Scientist: The target is the small subunit of exodeoxyribonuclease VII from Bacteroidales: MDSAQNNTAISYKKAIAELESIVAKMQAEDCDIDNLSAYTARSLELLKVCKTKLQKTDEELQKILKELQ

The starting binder is a 93-residue miniprotein: MSEEEEEERRKKRRKLLLFILIAIITAAFLEIFEQKMEKVEELRQKAEKKGESEEILELVDRIARNLKNDMEDTERFYNRVAKAAERIEKDDD

Predicted structure:
Amino acid sequence: MDSAQNNTAISYKKAIAELESIVAKMQAEDCDIDNLSAYTARSLELLKVCKTKLQKTDEELQKILKELQ
Amino acid sequence: MSEEEEEERRKKRRKLLLFILIAIITAAFLEIFEQKMEKVEELRQKAEKKGESEEILELVDRIARNLKNDMEDTERFYNRVAKAAERIEKDDD
């Protein structure tokens, strides 16, 4: 079971939507310290997914550029 | 100051730090998006001038649309997080 692979499978849009949900929950709810730690860890994980998706777009563009020559 | 008040202040500070960190990271993403959008536009112009097929132009246009959509989602999120951090700061001071 690899949570990193699961995170890579979600789309950029879904990652941002989950981040928005986490922020909304933290604004509206009184979180205990354990929940706050979990939200923090998940938020950073989602941001890493977003970074990876951005980097993959650059690779895709380079492939097209090579094919165009 | 009670232990409950001290814990609430610590949680508030942790929320603020997280929101600020997220805002900084998403601002960096927005800069990267702008760089990629510029690169995609250059690629599109080159492909048009070389008379590349409509299939190639459509692929480049699809990449541009996806980038633009993701950038808009990121910008909306950045603005929301920045406002959330600002609200916490006003409550503290």
């Amino acid at each position: 079971m690899d949570s990193a692979q699961n995170n890579t499978a979600i789309s950029y849009k879904k990652a941002i939507a989950e981040l928005e949900s986490i922020v909304a929950k933290m604004q509206a709810e009184d979180c205990d310290i354990d929940n706050l730690s979990a939200y923090t860890a998940r938020s950073l994980e989602l941001l890493k997914v977003c970074k990876t998706k951005l980097q993959k777009t650059d690779e895709e563009l380079q492939k097209i550029l090579k094919e165009l020559q | 100051m009670s232990e409950e008040e001290e814990e609430e202040r610590r949680k508030k500070r942790r929320k603020l730090l997280l929101f600020i960190l997220i805002a900084i990271i998403t601002a960096a993403f927005l800069e990267i998006f702008e760089q990629k959008m510029e690169k995609v536009e250059e690629l599109r112009q080159k492909a048009e001038k070389k008379g590349e097929s409509e299939e190639i132009l459509e692929l480049v246009d699809r990449i541009a649309r996806n980038l633009k959509n993701d950038m808009e989602d990121t910008e909306r999120f950045y603005n929301r997080v920045a406002k959330a951090a600002e609200r916490i700061e006003k409550d503290d001071d």

How does it sit?

Colleague: Its two helices lie along a largely helical target. On the first, Phe29 nestles among target Leu47, Cys50, Lys51 and Leu54, while Leu43 meets target Ile64, Leu65 and Leu68. On the second, Phe77 covers target Ile16, Leu19, Glu20 and Val23. All the structures and binding outcomes here are computational estimates, with nothing measured.

Scientist: What happens with Lys50Gly and Arg76Thr?

Colleague: Predicted binding is unchanged. Glycine gives up the hydrogen bond from Lys50, late in the first helix, to the backbone of target Leu68, so that bond seems dispensable. Position 76, on the second helix, only grazes target Glu20 either way. We keep the starting sequence as the working design.

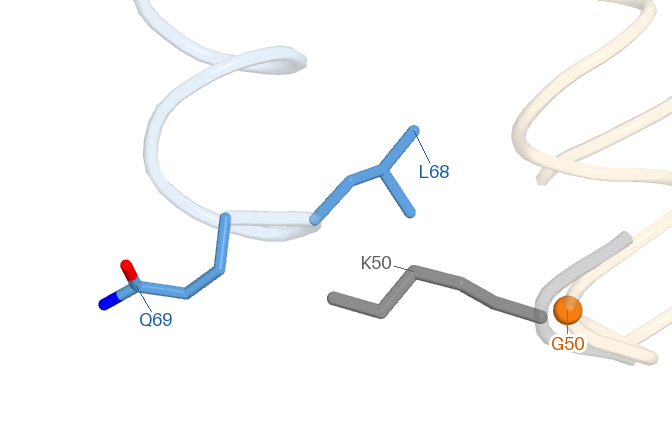
Lys50Gly near target Leu68 and Gln69, with the old side chain gray, the new orange and target residues blue. Each close-up shows one of several predicted models, with close polar atoms joined by dashes; the text follows the consensus of the predictions, so the two can differ.

Scientist: And Lys11Arg with Arg14Met, early in the first helix?

Colleague: Computed binding holds level, so neither is kept. Arg11 still touches target Ile33 but loses lysine's contact with Asp32 and its hydrogen bond to the Cys31 backbone. Methionine rests on target Leu36 as arginine did, suggesting that contact needs no charge.

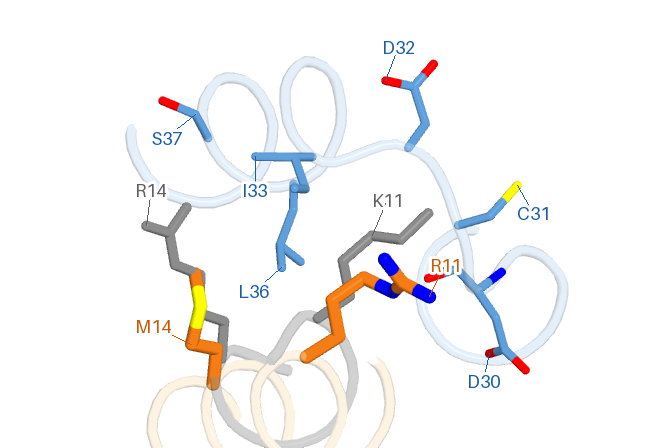
Lys11Arg and Arg14Met beside target Cys31, Asp32, Ile33 and Leu36.

Scientist: How about Leu43His and Glu52Ala?

Colleague: Predicted affinity falls, and both are dropped. Of leucine's partners, target Ile64, Leu65 and Leu68, histidine retains only Leu65. Ala52, in the binder's loop, still touches target Leu68. A polar ring on a hydrophobic patch is the likelier cause, though the replacements aren't separated.

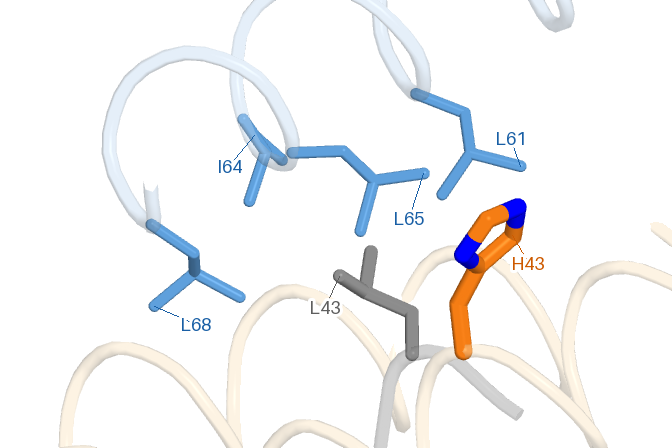
Leu43His with target Leu61, Ile64, Leu65 and Leu68.

Scientist: What do Lys11Tyr and Leu21Tyr do?

Colleague: There is no predicted gain or loss. Tyr11 preserves the hydrogen bond to target Cys31 and trades Ile33 for Leu36. On the same helix, Tyr21 lies against target Leu44 and Leu47, where leucine only brushed Leu44. The extra contact brings no evident benefit, and neither stays.

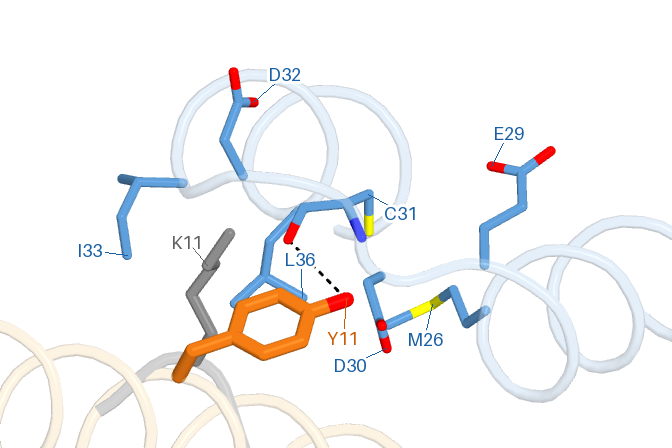
Lys11Tyr beside target Cys31, Asp32, Ile33 and Leu36.

Scientist: What about Lys36Gly, Val40Ile and Lys46Met, all in the first helix?

Colleague: Computed binding goes up, making this the working design. Met46 reaches target Leu65 and Leu68, where lysine had no steady contact, and Ile40 puts a larger hydrophobic group on target Leu61. Gly36 surrenders a salt bridge to target Asp58, plus packing and a backbone hydrogen bond at Leu54. Better coverage of the leucines plausibly outweighs that, but no single replacement can take the credit.

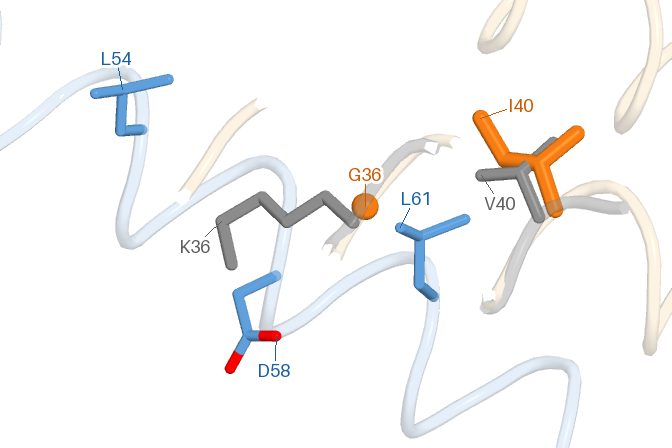
Lys36Gly and Val40Ile with target Leu54, Asp58 and Leu61.

Scientist: And adding Phe33Ile and Arg80Lys?

Colleague: Predicted binding is improved, so both join the working design. In the first helix, Ile33 keeps phenylalanine's contact with target Leu54 but leaves Tyr12, and binder Ile32 now meets Leu54 too. In the second, Lys80 forms a salt bridge with target Glu20, which arginine hardly reached. The charge pairing, the repacking or both could be responsible.

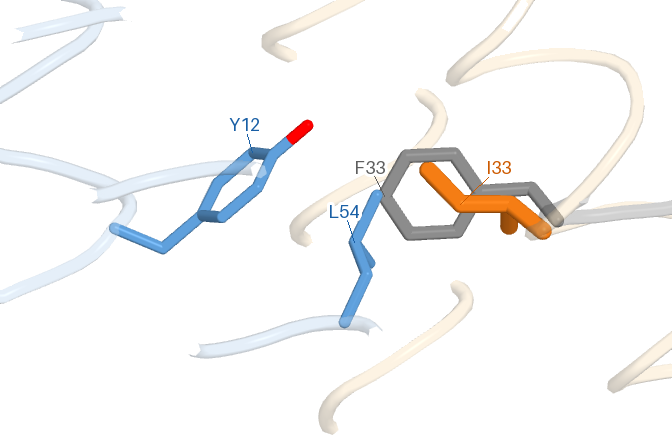
Phe33Ile near target Tyr12 and Leu54.

Scientist: How do Phe29Trp, Met46Tyr and Ile63Phe fare?

Colleague: They bring a large predicted loss and are discarded. No reliable binding arrangement emerges, so the new contacts are unknown. Phe29 sat in the site around target Cys50, Met46 on target Leu65 and Leu68, and Ile63, in the second helix, on target Glu60 and Leu61. Bulkier rings may crowd the interface, but any of them could be responsible.

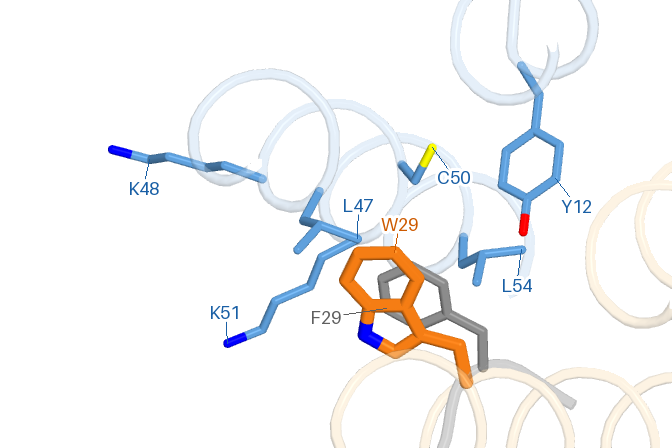
Phe29Trp with target Leu47, Cys50, Lys51 and Leu54.

Scientist: What comes of Phe19Tyr with Asp70Asn?

Colleague: This is expected to be a weaker binder, so the working design stands. Tyr19, on the first helix, touches target Val23 and Met26 as before, and Asn70, on the second, stays against target Tyr12. Elsewhere, binder Lys15 stops packing against target Met26, and binder Val81 leaves target Val23. Those shifts may matter, but the replaced residues' own contacts don't explain the drop.

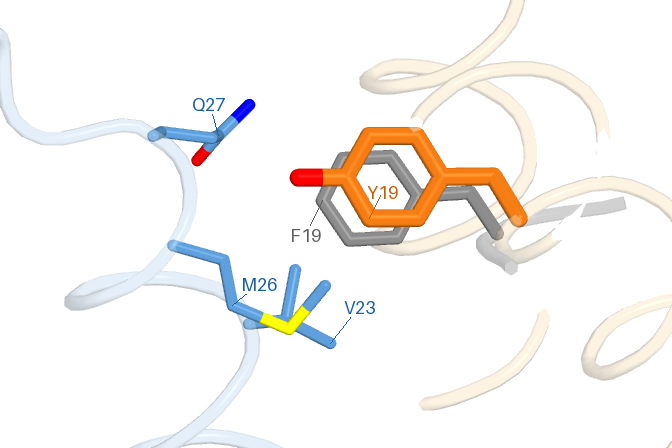
Phe19Tyr beside target Val23, Met26 and Gln27.

Scientist: And Ile25Thr with Phe77Leu?

Colleague: Predicted affinity stays about the same, and neither is adopted. Thr25, midway along the first helix, maintains the contact with target Leu47. Leu77 lets go of target Val23 but still covers Ile16, Leu19 and Glu20, so a smaller hydrophobic side chain appears sufficient.

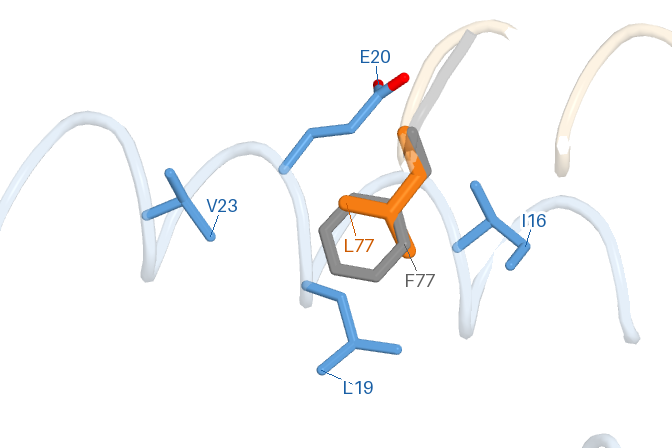
Phe77Leu against target Ile16, Leu19, Glu20 and Val23.

Scientist: Suppose we pair Lys39Leu with Asp70Asn?

Colleague: Computed binding doesn't shift, nor does the working design. Position 39, on the first helix, exchanges a salt bridge to target Asp58 for hydrophobic contact with Leu61, perhaps an even trade. Asn70 stays on target Tyr12, and its neutral showing here argues against blaming it alone for the earlier drop.

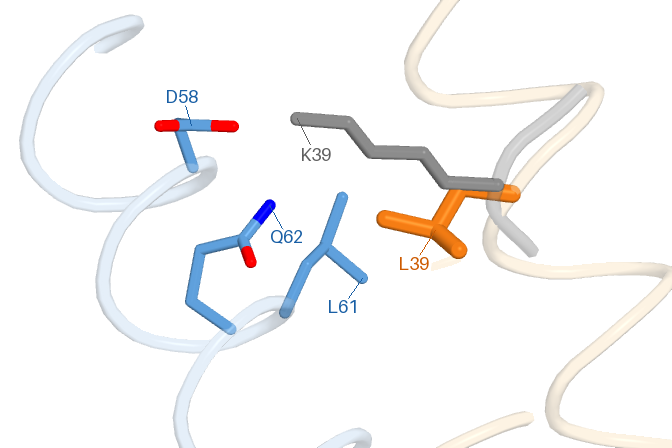
Lys39Leu near target Asp58, Leu61 and Gln62.

Scientist: And Lys39Leu with Glu8Arg?

Colleague: No predicted gain results, nor a loss. Leu39 again swaps target Asp58 for Leu61. Position 8, near the binder's beginning, has no lasting target contact with either charge, which may be why the reversal is tolerated. Both are left behind.

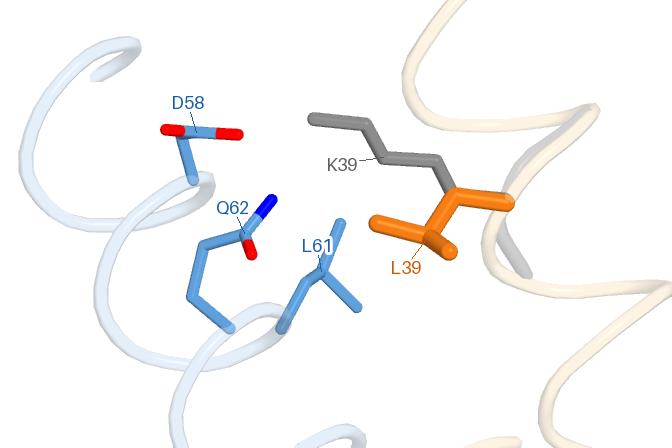
Lys39Leu with target Asp58, Leu61 and Gln62.

Scientist: What about Phe19Tyr, Ile25Thr and Met71Arg?

Colleague: Predicted binding is essentially unchanged, so none is retained. Tyr19 holds target Val23 and Met26, Thr25 holds target Leu47, and position 71, on the second helix, stays off the target. Binder Val81 again loses target Val23, so that alone can't account for the drop with Phe19Tyr and Asp70Asn.

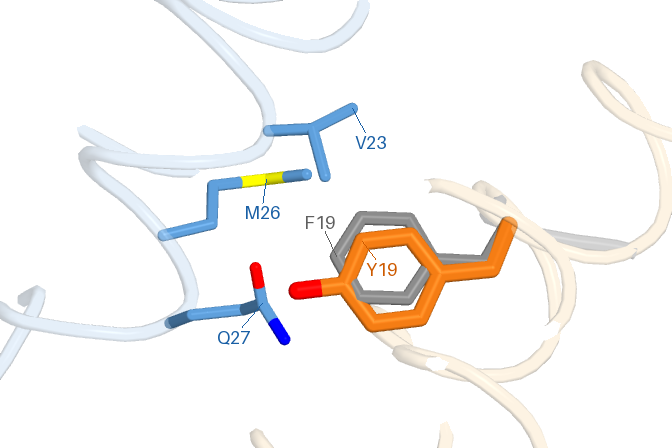
Phe19Tyr next to target Val23, Met26 and Gln27.

Scientist: And Phe19Tyr with Leu59Lys?

Colleague: Predicted affinity is level with the working design, which remains in place. Tyr19 keeps phenylalanine's partners. Lys59, on the second helix, leans on target Ile64 as leucine did, probably through the hydrocarbon part of its side chain.

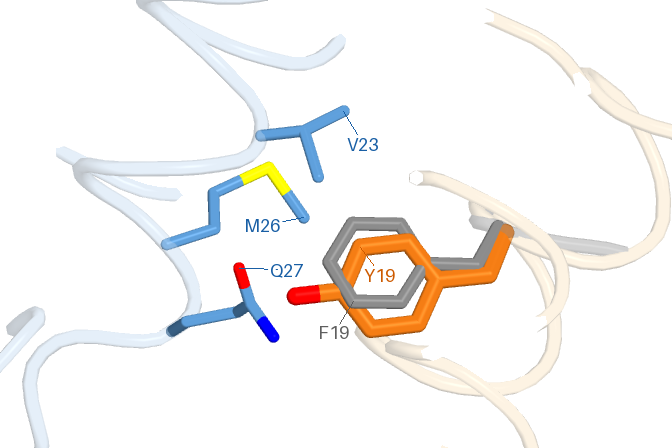
Phe19Tyr with target Val23, Met26 and Gln27.

Scientist: How does the combination of Lys39Leu, Glu75Lys and Phe77Leu do?

Colleague: It is expected to bind about as well, and isn't taken forward. Leu39 moves from target Asp58 to Leu61, and Leu77 gives up only target Val23. Position 75, on the second helix, makes no stable contact as glutamate or lysine.

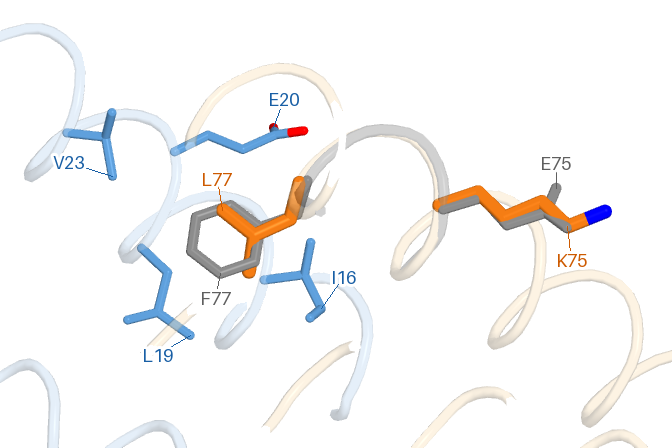
Phe77Leu and Glu75Lys, with target Ile16, Leu19, Glu20 and Val23.

Scientist: And Lys39Leu, Asp70Asn and Phe77Leu?

Colleague: Computed binding is steady, so we keep the working design. Both leucines behave as before, and Asn70 replaces aspartate against target Tyr12. Even together, these replacements seem merely tolerated.

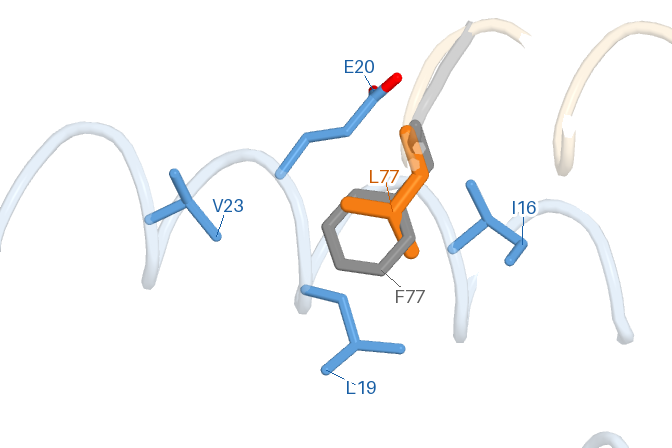
Phe77Leu beside target Ile16, Leu19, Glu20 and Val23.

Scientist: What of Ile56Leu and Glu58Asp, early in the second helix?

Colleague: Predicted binding barely moves, and neither is carried forward. Leu56 settles against target Leu68, whereas isoleucine only skimmed Ile64. Other binder residues already cover that leucine, perhaps leaving little to gain. Neither acid at 58 engages the target.

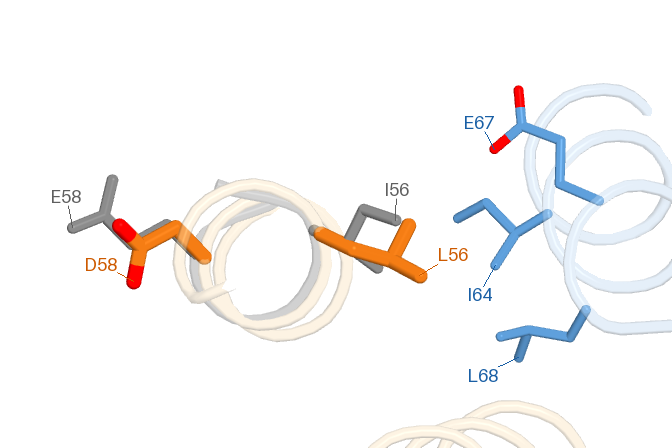
Ile56Leu and Glu58Asp, with target Ile64, Glu67 and Leu68.

Scientist: And Lys11Leu with Leu21Phe?

Colleague: Predicted affinity neither rises nor falls, so the working design stays. Leu11 cannot make lysine's hydrogen bond to target Cys31, but adds Asp32 and Leu36 to its contact with Ile33. Phe21 makes fuller contact with target Leu44, while binder Arg14 loses a hydrogen bond to target Ser37. Positions 11 and 21 look permissive.

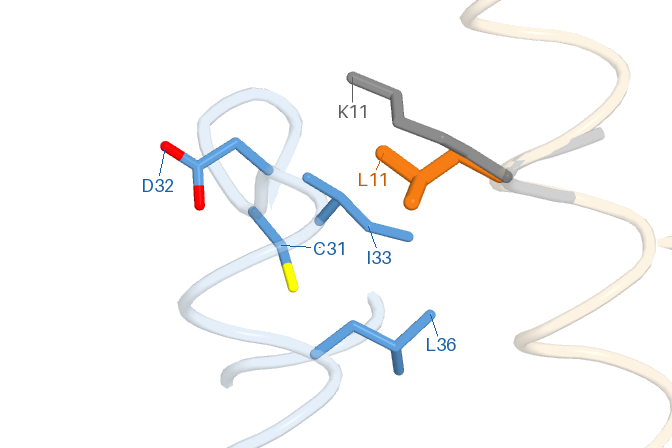
Lys11Leu beside target Cys31, Asp32, Ile33 and Leu36.

Scientist: What happens with Lys15Tyr, Phe29Val and Arg76Tyr?

Colleague: Computed binding goes down sharply, and all are rejected. Val29 scarcely reaches the site that phenylalanine filled. On the same helix, Tyr15 shifts to target Leu36, abandoning backbone hydrogen bonds to Met26 and Glu29. Tyr76 touches target Glu20 but loses the salt bridge arginine makes in the working design. Neighboring hydrogen bonds vanish too. Emptying the Phe29 site is a plausible cause, though it isn't isolated.

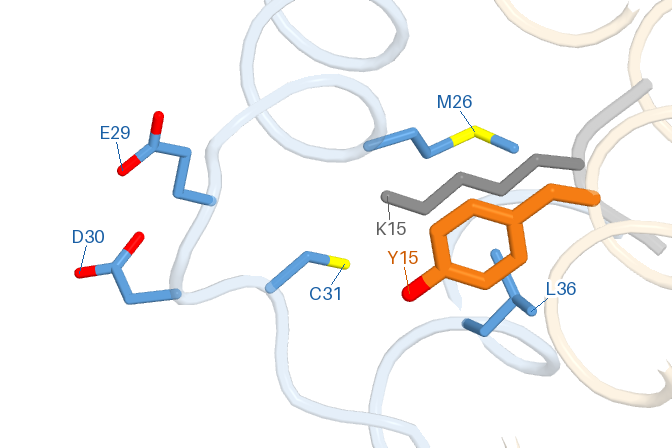
Lys15Tyr near target Met26, Glu29 and Leu36.

Scientist: Which design is best overall?

Colleague: The one carrying Phe33Ile, Lys36Gly, Val40Ile, Lys46Met and Arg80Lys. It has a confidently modelled interface and is expected to be a stronger binder than the start.

Its sequence is: MSEEEEEERRKKRRKLLLFILIAIITAAFLEIIEQGMEKIEELRQMAEKKGESEEILELVDRIARNLKNDMEDTERFYNKVAKAAERIEKDDD

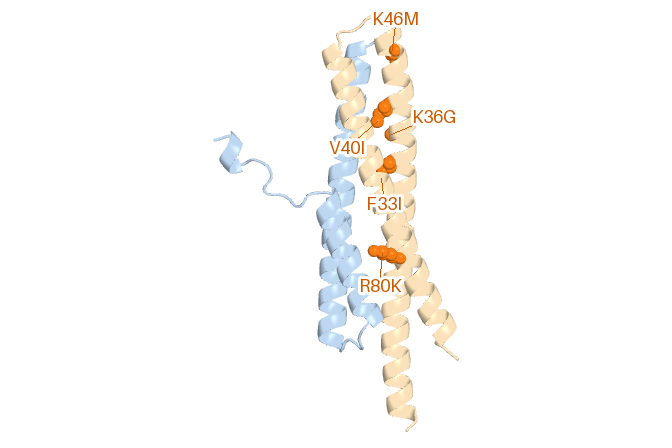
The final complex, with the target pale blue, the binder pale orange and side chains that differ from the start as orange spheres.

Scientist: So what does this target want from a binder?

Colleague: The predictions favor hydrophobic coverage along its helices. Binder Ile40, Leu43 and Met46 suit the strip formed by target Leu61, Ile64, Leu65 and Leu68, and binder Ile33 suits target Leu54. Phe29 looks worth preserving, since designs with a larger or smaller residue there both show large predicted losses, albeit alongside other replacements. Position 77 accepts phenylalanine or leucine over target Ile16 and Leu19.

Among polar contacts, they favor positive charge facing target Glu20, as from Lys80 and Arg76, and possibly Lys15 bonding to the target backbone. Binder positions 11, 21, 25, 39 and 59 allow some variety without a predicted gain. The predictions argue against a polar ring at 43, enlarging 29, 46 and 63 together, or combining Tyr19 with Asn70.